User: An isoleucine ends the chain of my target, the archaeal large ribosomal subunit protein uL23. How does my minibinder engage it and its neighbours?

Target: MKNRQILKFTHLTEKAMNNVERLNELVFVADIKASKPEIKKAIEDEYKVKVIRINTTIDQKKRKKVTVRLSEDNPAIDIATRLGMI

Starting binder: SGELARLKEKIRRVRSLEEAQRTLQEMLEVVARDLSATEEDLFDVIRSFFQSLKKFRGTEEYRRNKFAIMMGVREKKEEALAIIRERERLAQ

Backbone model:
Amino acid sequence: MKNRQILKFTHLTEKAMNNVERLNELVFVADIKASKPEIKKAIEDEYKVKVIRINTTIDQKKRKKVTVRLSEDNPAIDIATRLGMI
Amino acid sequence: SGELARLKEKIRRVRSLEEAQRTLQEMLEVVARDLSATEEDLFDVIRSFFQSLKKFRGTEEYRRNKFAIMMGVREKKEEALAIIRERERLAQ
Repeated sequence: MKNRQILKFTHLTEKAMNNVERLNELVFVADIKASKPEIKKAIEDEYKVKVIRINTTIDQKKRKKVTVRLSEDNPAIDIATRLGMI
Repeated sequence: SGELARLKEKIRRVRSLEEAQRTLQEMLEVVARDLSATEEDLFDVIRSFFQSLKKFRGTEEYRRNKFAIMMGVREKKEEALAIIRERERLAQ
């Protein structure tokens, strides 16, 4: 079975970085064809976290931006550090 | 290394943001010069630093400096990571 890359890269803005600490949120760019359930599963499997909220939008460059909020048991700061956001 | 273990204990006991930042710098220097240090050692150092900051989160000093601290840490982490990756590349 062909592996599809669901999560492409992190979205690195000052707002996204502030929201890591403030809201326990991460922003990704995902495969345009990926559904919310697929993205949620990919994040939970890759980082071993619980996603409690997921929102998607399409930006002006036709990229799927995904905002996830993690449970408080899973500090987003730890993931942001690994991903190079911080 | 025993140096990192000692510094991890020291950073848990820091009493100011300034002391935490100085201790982080010491830990990053150890990681940069230790030829056996890995990316996971570096990420562990960064995690230890942010864990040490939890006790300051209610302070005005932390609120005023949080973003600058985060950006400074990112810069230093990327410098150390580049050193580790080059070392790994040369070992192959």

Advisor: All structures and binding outcomes here are computed, not measured. That residue, target Ile86, lies against Phe50, Met70 and Arg74 from binder helices 3 and 4. With target Met17 and Ile77, it forms a hydrophobic patch bordered by charged residues. Each swap changes the binder and is judged against the baseline, the best design so far.

User: Phe67 in helix 4 rests against target Glu14 and Met17. Does Phe67Lys do anything to predicted binding?

Advisor: Yes, it is predicted to weaken it. The design has no reliable placement on the target, perhaps because a flexible, charged lysine covers Met17 less well than a ring.

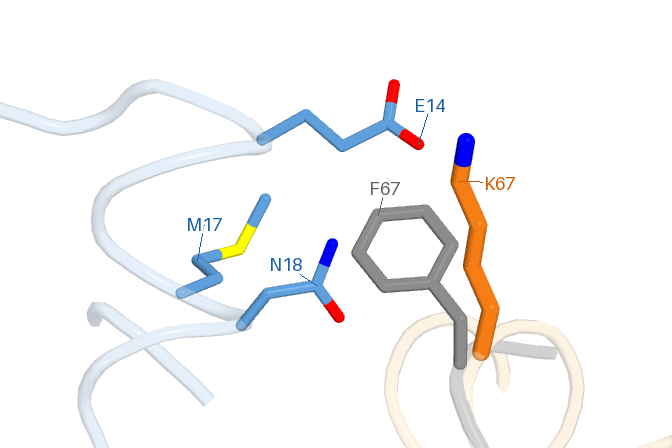
Phe67Lys is overlaid on the earlier pose near target Glu14, Met17 and Asn18, with the old side chain gray, the new one orange and target residues blue. Only one of the repeated predictions is pictured each time, with dashes for its possible hydrogen bonds; a bond that most other predictions lack is treated as absent in the text.

User: Can I order Phe50Tyr/Arg57Glu/Phe67His/Glu78Asn without worrying about losing binding? Phe50 meets target Ile77 and Ile86, Arg57 pairs with target Glu21, Phe67 covers target Glu14 and Met17, and Glu78 grazes target Gly84.

Advisor: No, binding is expected to drop, and the new contacts are uncertain. Placing an acid opposite target Glu21 and making two rings more polar could both hurt, but their effects cannot be separated.

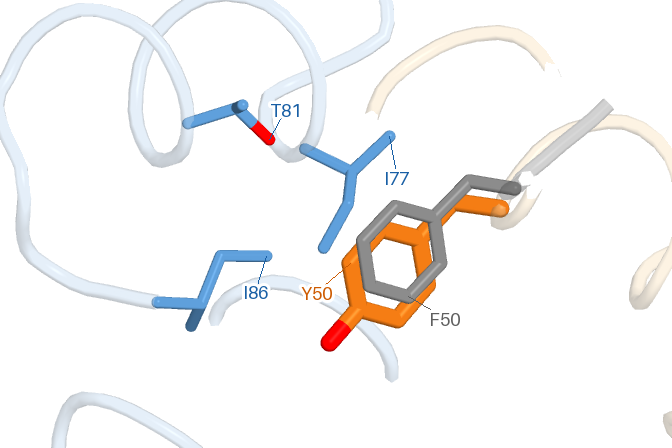
Phe50Tyr is shown with target Ile77, Thr81 and Ile86.

User: Lys77 in helix 4 hydrogen-bonds to the backbone of target Thr81 and Ile86. What is the expected affinity change for Lys77Gln?

Advisor: A predicted decrease, with no dependable bound arrangement. Glutamine can donate hydrogen bonds, but it probably lacks the reach and positive charge that suit the oxygens around the target's chain end.

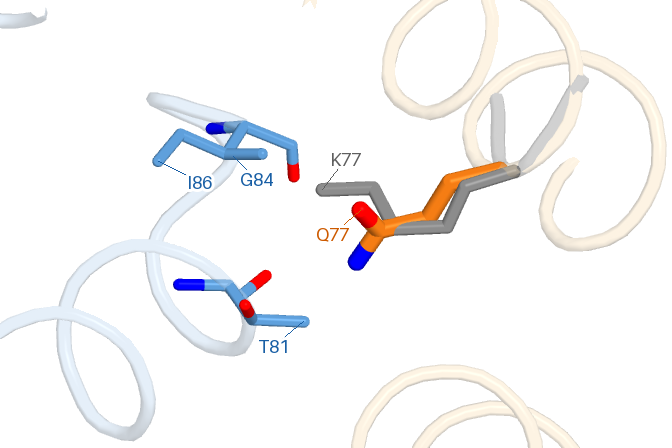
Lys77Gln is overlaid on the earlier pose beside target Thr81, Gly84 and Ile86.

User: Met70 in helix 4 touches target Ile86. Is the Met70Trp design predicted to bind more tightly than the baseline?

Advisor: Yes, it is predicted to bind far more tightly, and it becomes the baseline. Trp70 keeps that contact and reaches target Met17, Val20, Glu21 and Ile77. The broad indole seems to fill space that methionine leaves open, bridging the hydrophobic patch. Binder Phe43 also gains target Thr81, while binder Arg74 trades its hydrogen bond to the target's Gly84 backbone for one to His11.

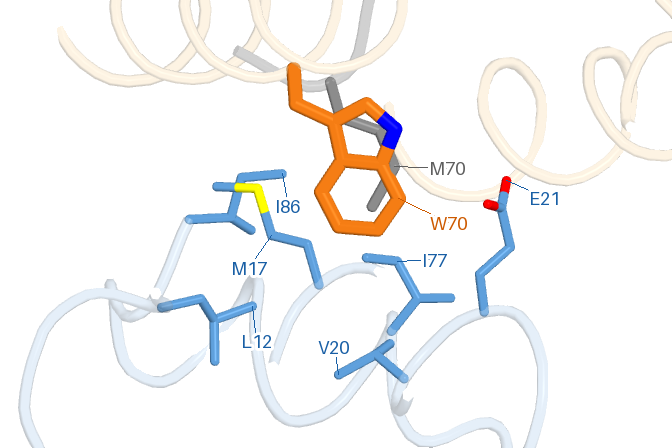
Met70Trp is shown with target Leu12, Met17, Val20, Glu21, Ile77 and Ile86.

User: Does Glu40Tyr/Phe50Val/Arg57Tyr/Phe67Met affect modelled binding at all? Glu40 and Arg57 form salt bridges with target Arg82 and Glu21, respectively. Phe50 still covers target Ile77 and Ile86, and Phe67 target Glu14 and Met17.

Advisor: Yes, modelled binding weakens greatly, and no convincing complex emerges. Removing both rings along with the charge pairs plausibly strips away too much, though no single swap can be blamed.

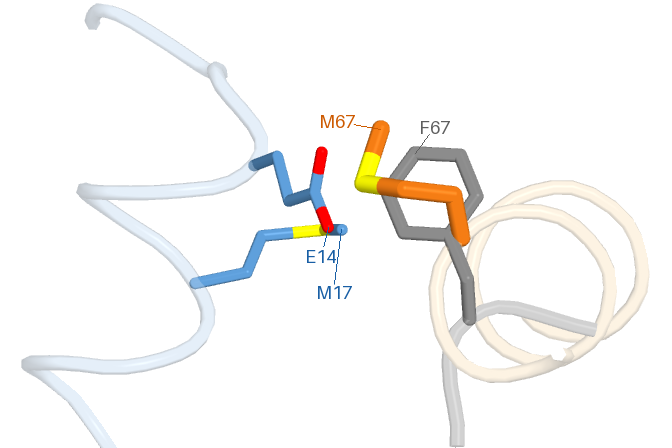
Phe67Met is shown with target Glu14 and Met17.

User: Phe50 in helix 3 lies against target Ile77 and Ile86. Can I order Phe50Trp without expecting to lose binding?

Advisor: Yes, binding is predicted to improve, so this swap joins Met70Trp in the baseline. Trp50 retains both isoleucine contacts and adds a hydrogen bond to target Thr81. The likely advantage is that indole offers a hydrophobic face plus an NH donor, which phenylalanine lacks. Nearby, binder Arg47 loses a salt bridge to target Asp78 but also escapes the like charge of target Arg82.

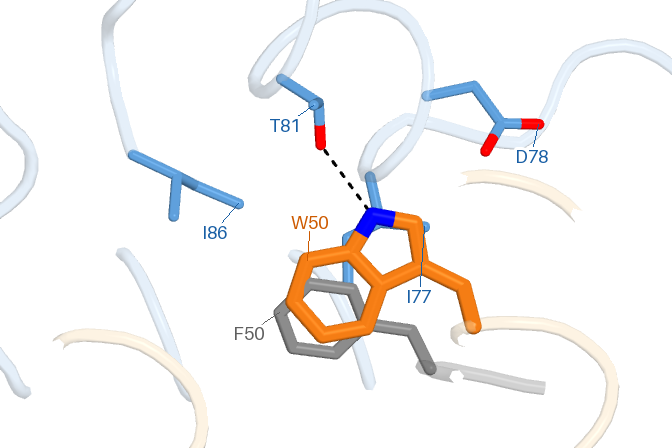
Phe50Trp is shown with target Ile77, Asp78, Thr81 and Ile86.

User: What affinity change is expected for Phe67Glu, which replaces the ring lying on target Glu14 and Met17?

Advisor: A large predicted decrease. Glu67 loses that packing and puts a negative charge near target Glu14. Binder Trp50 loses its hydrogen bond, and Trp70 loses target Val20 and Glu21. Since lysine also fares poorly here, the missing ring is probably the shared problem, with repulsion adding to it.

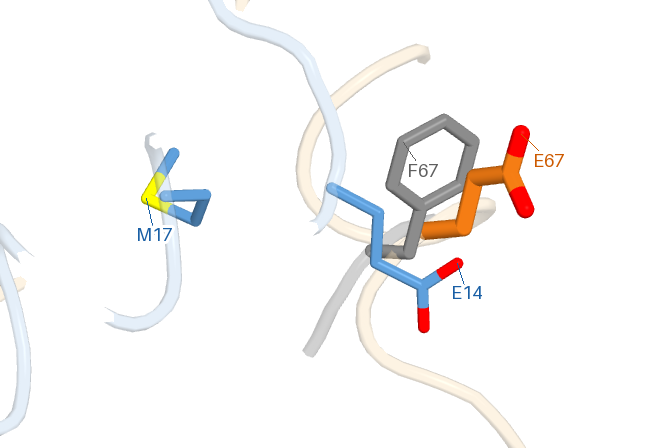
Phe67Glu is shown with target Glu14 and Met17.

User: Glu40 in helix 3 forms a salt bridge with target Arg82. Does Glu40Trp give tighter computed binding than the baseline?

Advisor: No, computed binding is essentially unchanged, so the baseline keeps Glu40. Trp40 makes no lasting contact with the target. The bridge appears dispensable, as surface charge pairs often are when water competes for them.

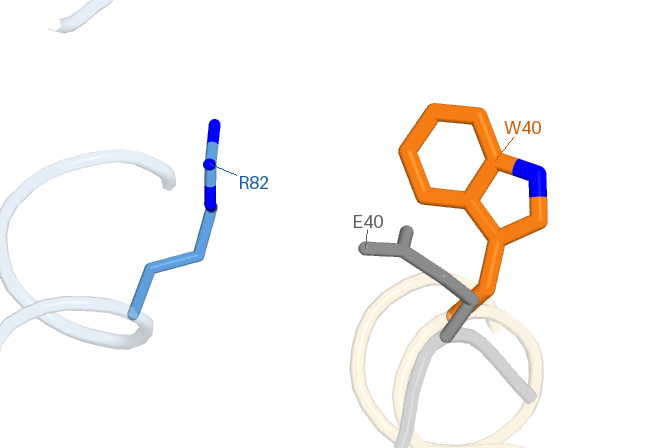
Glu40Trp is shown with target Arg82.

User: Arg74 in helix 4 hydrogen-bonds to target His11 and lies against both it and Ile86. Does Arg74Leu do anything to predicted binding?

Advisor: Yes, predicted binding weakens. Leu74 still touches target Ile86 but loses His11, and binder Lys77 loses its bond to the Ile86 backbone. Leucine apparently replaces some of arginine's nonpolar stem but cannot stand in for its polar tip.

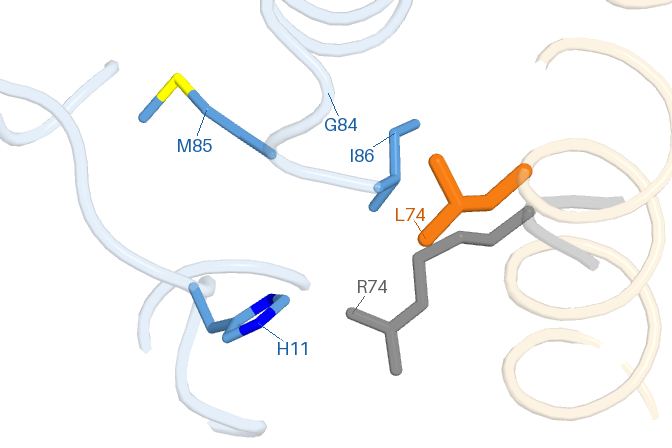
Arg74Leu is shown with target His11, Gly84, Met85 and Ile86.

User: Can I safely order Arg74Asp, replacing that same arginine beside target His11 and Ile86?

Advisor: No, binding is expected to drop sharply, and the design cannot be placed with confidence. Aspartate probably forfeits even the packing that leucine keeps, and the target's terminal carboxylate may repel it.

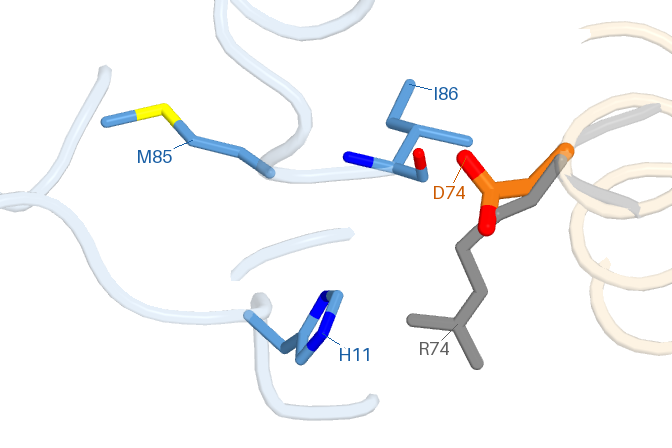
Arg74Asp is overlaid on the earlier pose near target His11, Met85 and Ile86.

User: Met71 in helix 4 leans on target Met17. What is the expected affinity change for Met71Glu?

Advisor: A large computed decrease. Glu71 finds no stable partner, binder Trp50 loses its bond to target Thr81, and Trp70 loses target Val20. A carboxylate likely suits this hydrophobic spot poorly and unsettles the neighbouring packing.

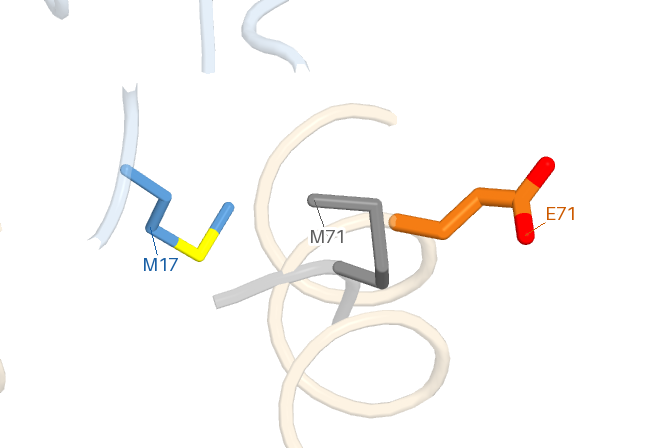
Met71Glu is shown with target Met17.

User: Is Glu40Asp/Lys66Leu/Phe67Tyr/Lys77Arg predicted to bind more tightly than the baseline? Glu40 pairs with target Arg82, and Lys66 bonds to target Asn18 and Glu21. Phe67 covers target Glu14 and Met17, while Lys77 holds the target backbone at Thr81 and Ile86.

Advisor: No, predicted binding is much weaker. Asp40 and Tyr67 keep the old contacts, but Leu66 merely rests on target Asn18, Arg77 bonds only to Ile86, and binder Trp70 loses target Ile77. The lost polar bonds may contribute, although none of these swaps is tested alone.

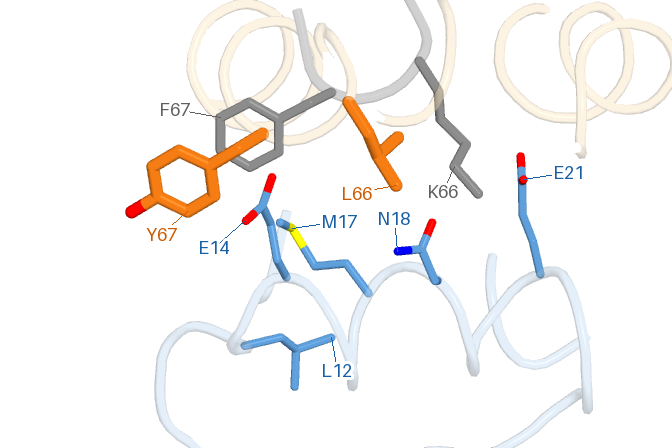
Phe67Tyr and Lys66Leu are shown with target Leu12, Glu14, Met17, Asn18 and Glu21.

User: Does Glu40Arg/Ile46Trp/Arg57His/Lys66Leu change modelled binding? Glu40 pairs with target Arg82, Ile46 touches target Thr81, and Arg57 and Lys66 both pair with target Glu21, with Lys66 also bonding to Asn18.

Advisor: Yes, modelled binding becomes far weaker, leaving no trustworthy picture of the contacts. Target Glu21 is deprived of its positive partners, Arg40 may repel target Arg82, and Trp46 may be too bulky. Any of these could matter.

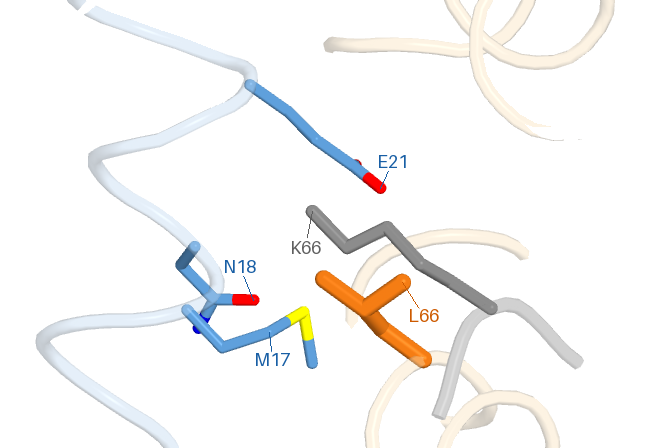
Lys66Leu is shown with target Met17, Asn18 and Glu21.

User: Can I order Ala32Lys/Leu35Pro/Gln51Arg/Glu75Arg without worrying about binding? These positions sit in helix 2, a loop, helix 3 and helix 4, respectively, and none consistently touches the target.

Advisor: Yes, binding is predicted to improve, and all four swaps enter the baseline. Arg51 lies against target Pro75 and forms a salt bridge with target Asp78, while the other three still make no regular contact. Binder Arg74 gains a bond to the target's Ile86 backbone, though binder Arg47 again sits near the like charge of target Arg82. Arg51 offers the most visible explanation, but indirect effects of the other swaps cannot be excluded.

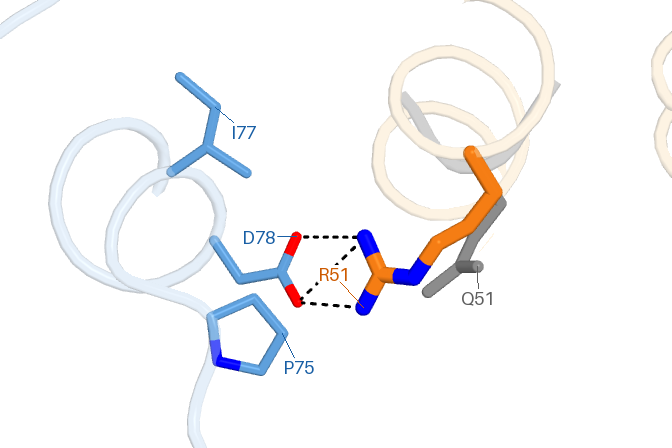
Gln51Arg is shown with target Pro75, Ile77 and Asp78.

User: What affinity change is expected for Glu40Asp/Arg51Lys/Tyr62His/Lys66Ser? Glu40 pairs with target Arg82, Arg51 meets target Pro75 and Asp78, Tyr62 hydrogen-bonds to target Glu21, and Lys66 engages target Asn18 and Glu21.

Advisor: A steep predicted decrease. Asp40 keeps its bridge, but Lys51 has no steady partner, His62 only brushes target Glu21, and Ser66 hardly reaches target Asn18. Binder Arg57 also loses its bridge to Glu21. Together, the shorter side chains seem unable to span the gap to the polar rim.

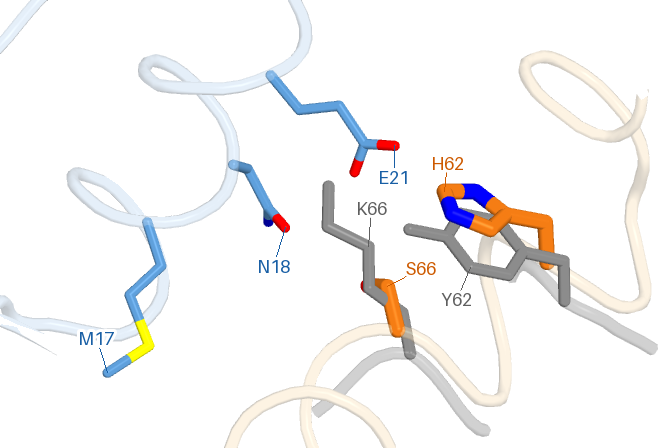
Lys66Ser and Tyr62His are shown with target Met17, Asn18 and Glu21.

User: Does Phe43Leu/Arg51Glu/Lys77Arg/Glu78Arg give tighter predicted binding than the baseline? Phe43 covers target Thr81 and Arg82, Arg51 meets target Pro75 and Asp78, Lys77 bonds to the target's Thr81 backbone, and Glu78 skims target His11.

Advisor: No, predicted binding is far weaker. Leu43 keeps only target Arg82, and Glu51 makes no sustained contact. Arg77 touches target Thr81 and bonds to the backbone there and at Arg82, while Arg78 just skims target His11. Reversing the charge facing target Asp78 and removing a ring are plausible causes, though neither is isolated.

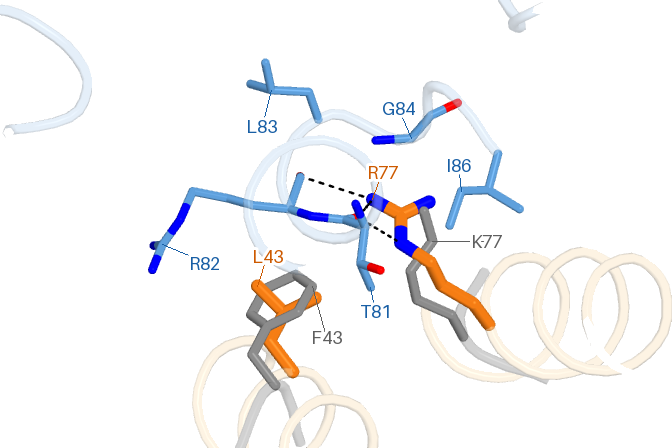
Lys77Arg and Phe43Leu are shown with target Thr81, Arg82, Leu83, Gly84 and Ile86.

User: Which design comes out best overall?

Advisor: The one carrying Ala32Lys/Leu35Pro/Phe50Trp/Gln51Arg/Met70Trp/Glu75Arg. It is predicted to bind far better than the starting binder, with a confidently modelled interface.

Its sequence: SGELARLKEKIRRVRSLEEAQRTLQEMLEVVKRDPSATEEDLFDVIRSFWRSLKKFRGTEEYRRNKFAIWMGVRRKKEEALAIIRERERLAQ

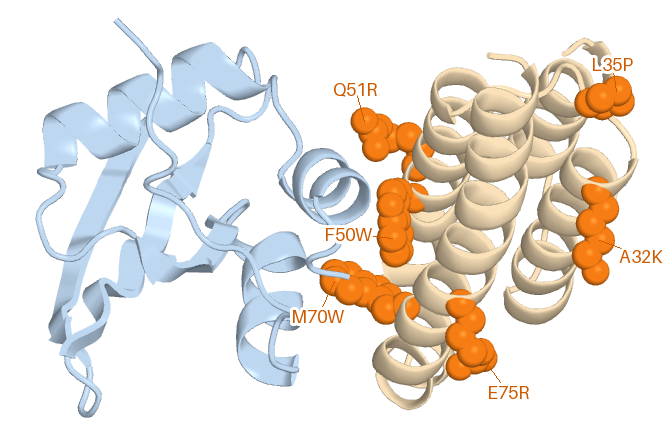
The whole final complex shows the target in pale blue and the binder in pale orange, with side chains that differ from the start as orange spheres.

User: What does this target want from a binder?

Advisor: The predictions favor large aromatic side chains over the target's Met17, Val20, Ile77 and Ile86 patch. Binder Trp70 brings the largest gain, and Trp50 combines packing with a hydrogen bond to target Thr81. Binder Phe67 and Met71 provide nonpolar cover for target Met17.

Around that core, they favor long, positive side chains: binder Arg74 for target His11 and Ile86, and binder Lys77 for the backbone near the target's end. Binder Arg51 facing target Asp78 also looks useful, as do Arg57, Lys66 and the hydrogen-bonding Tyr62 around target Glu21, though that evidence comes only from combined swaps. Binder position 40 appears tolerant.

They argue against a charge at binder position 67, an acid at 71 or 74, and shorter, neutral replacements for Arg74 or Lys77.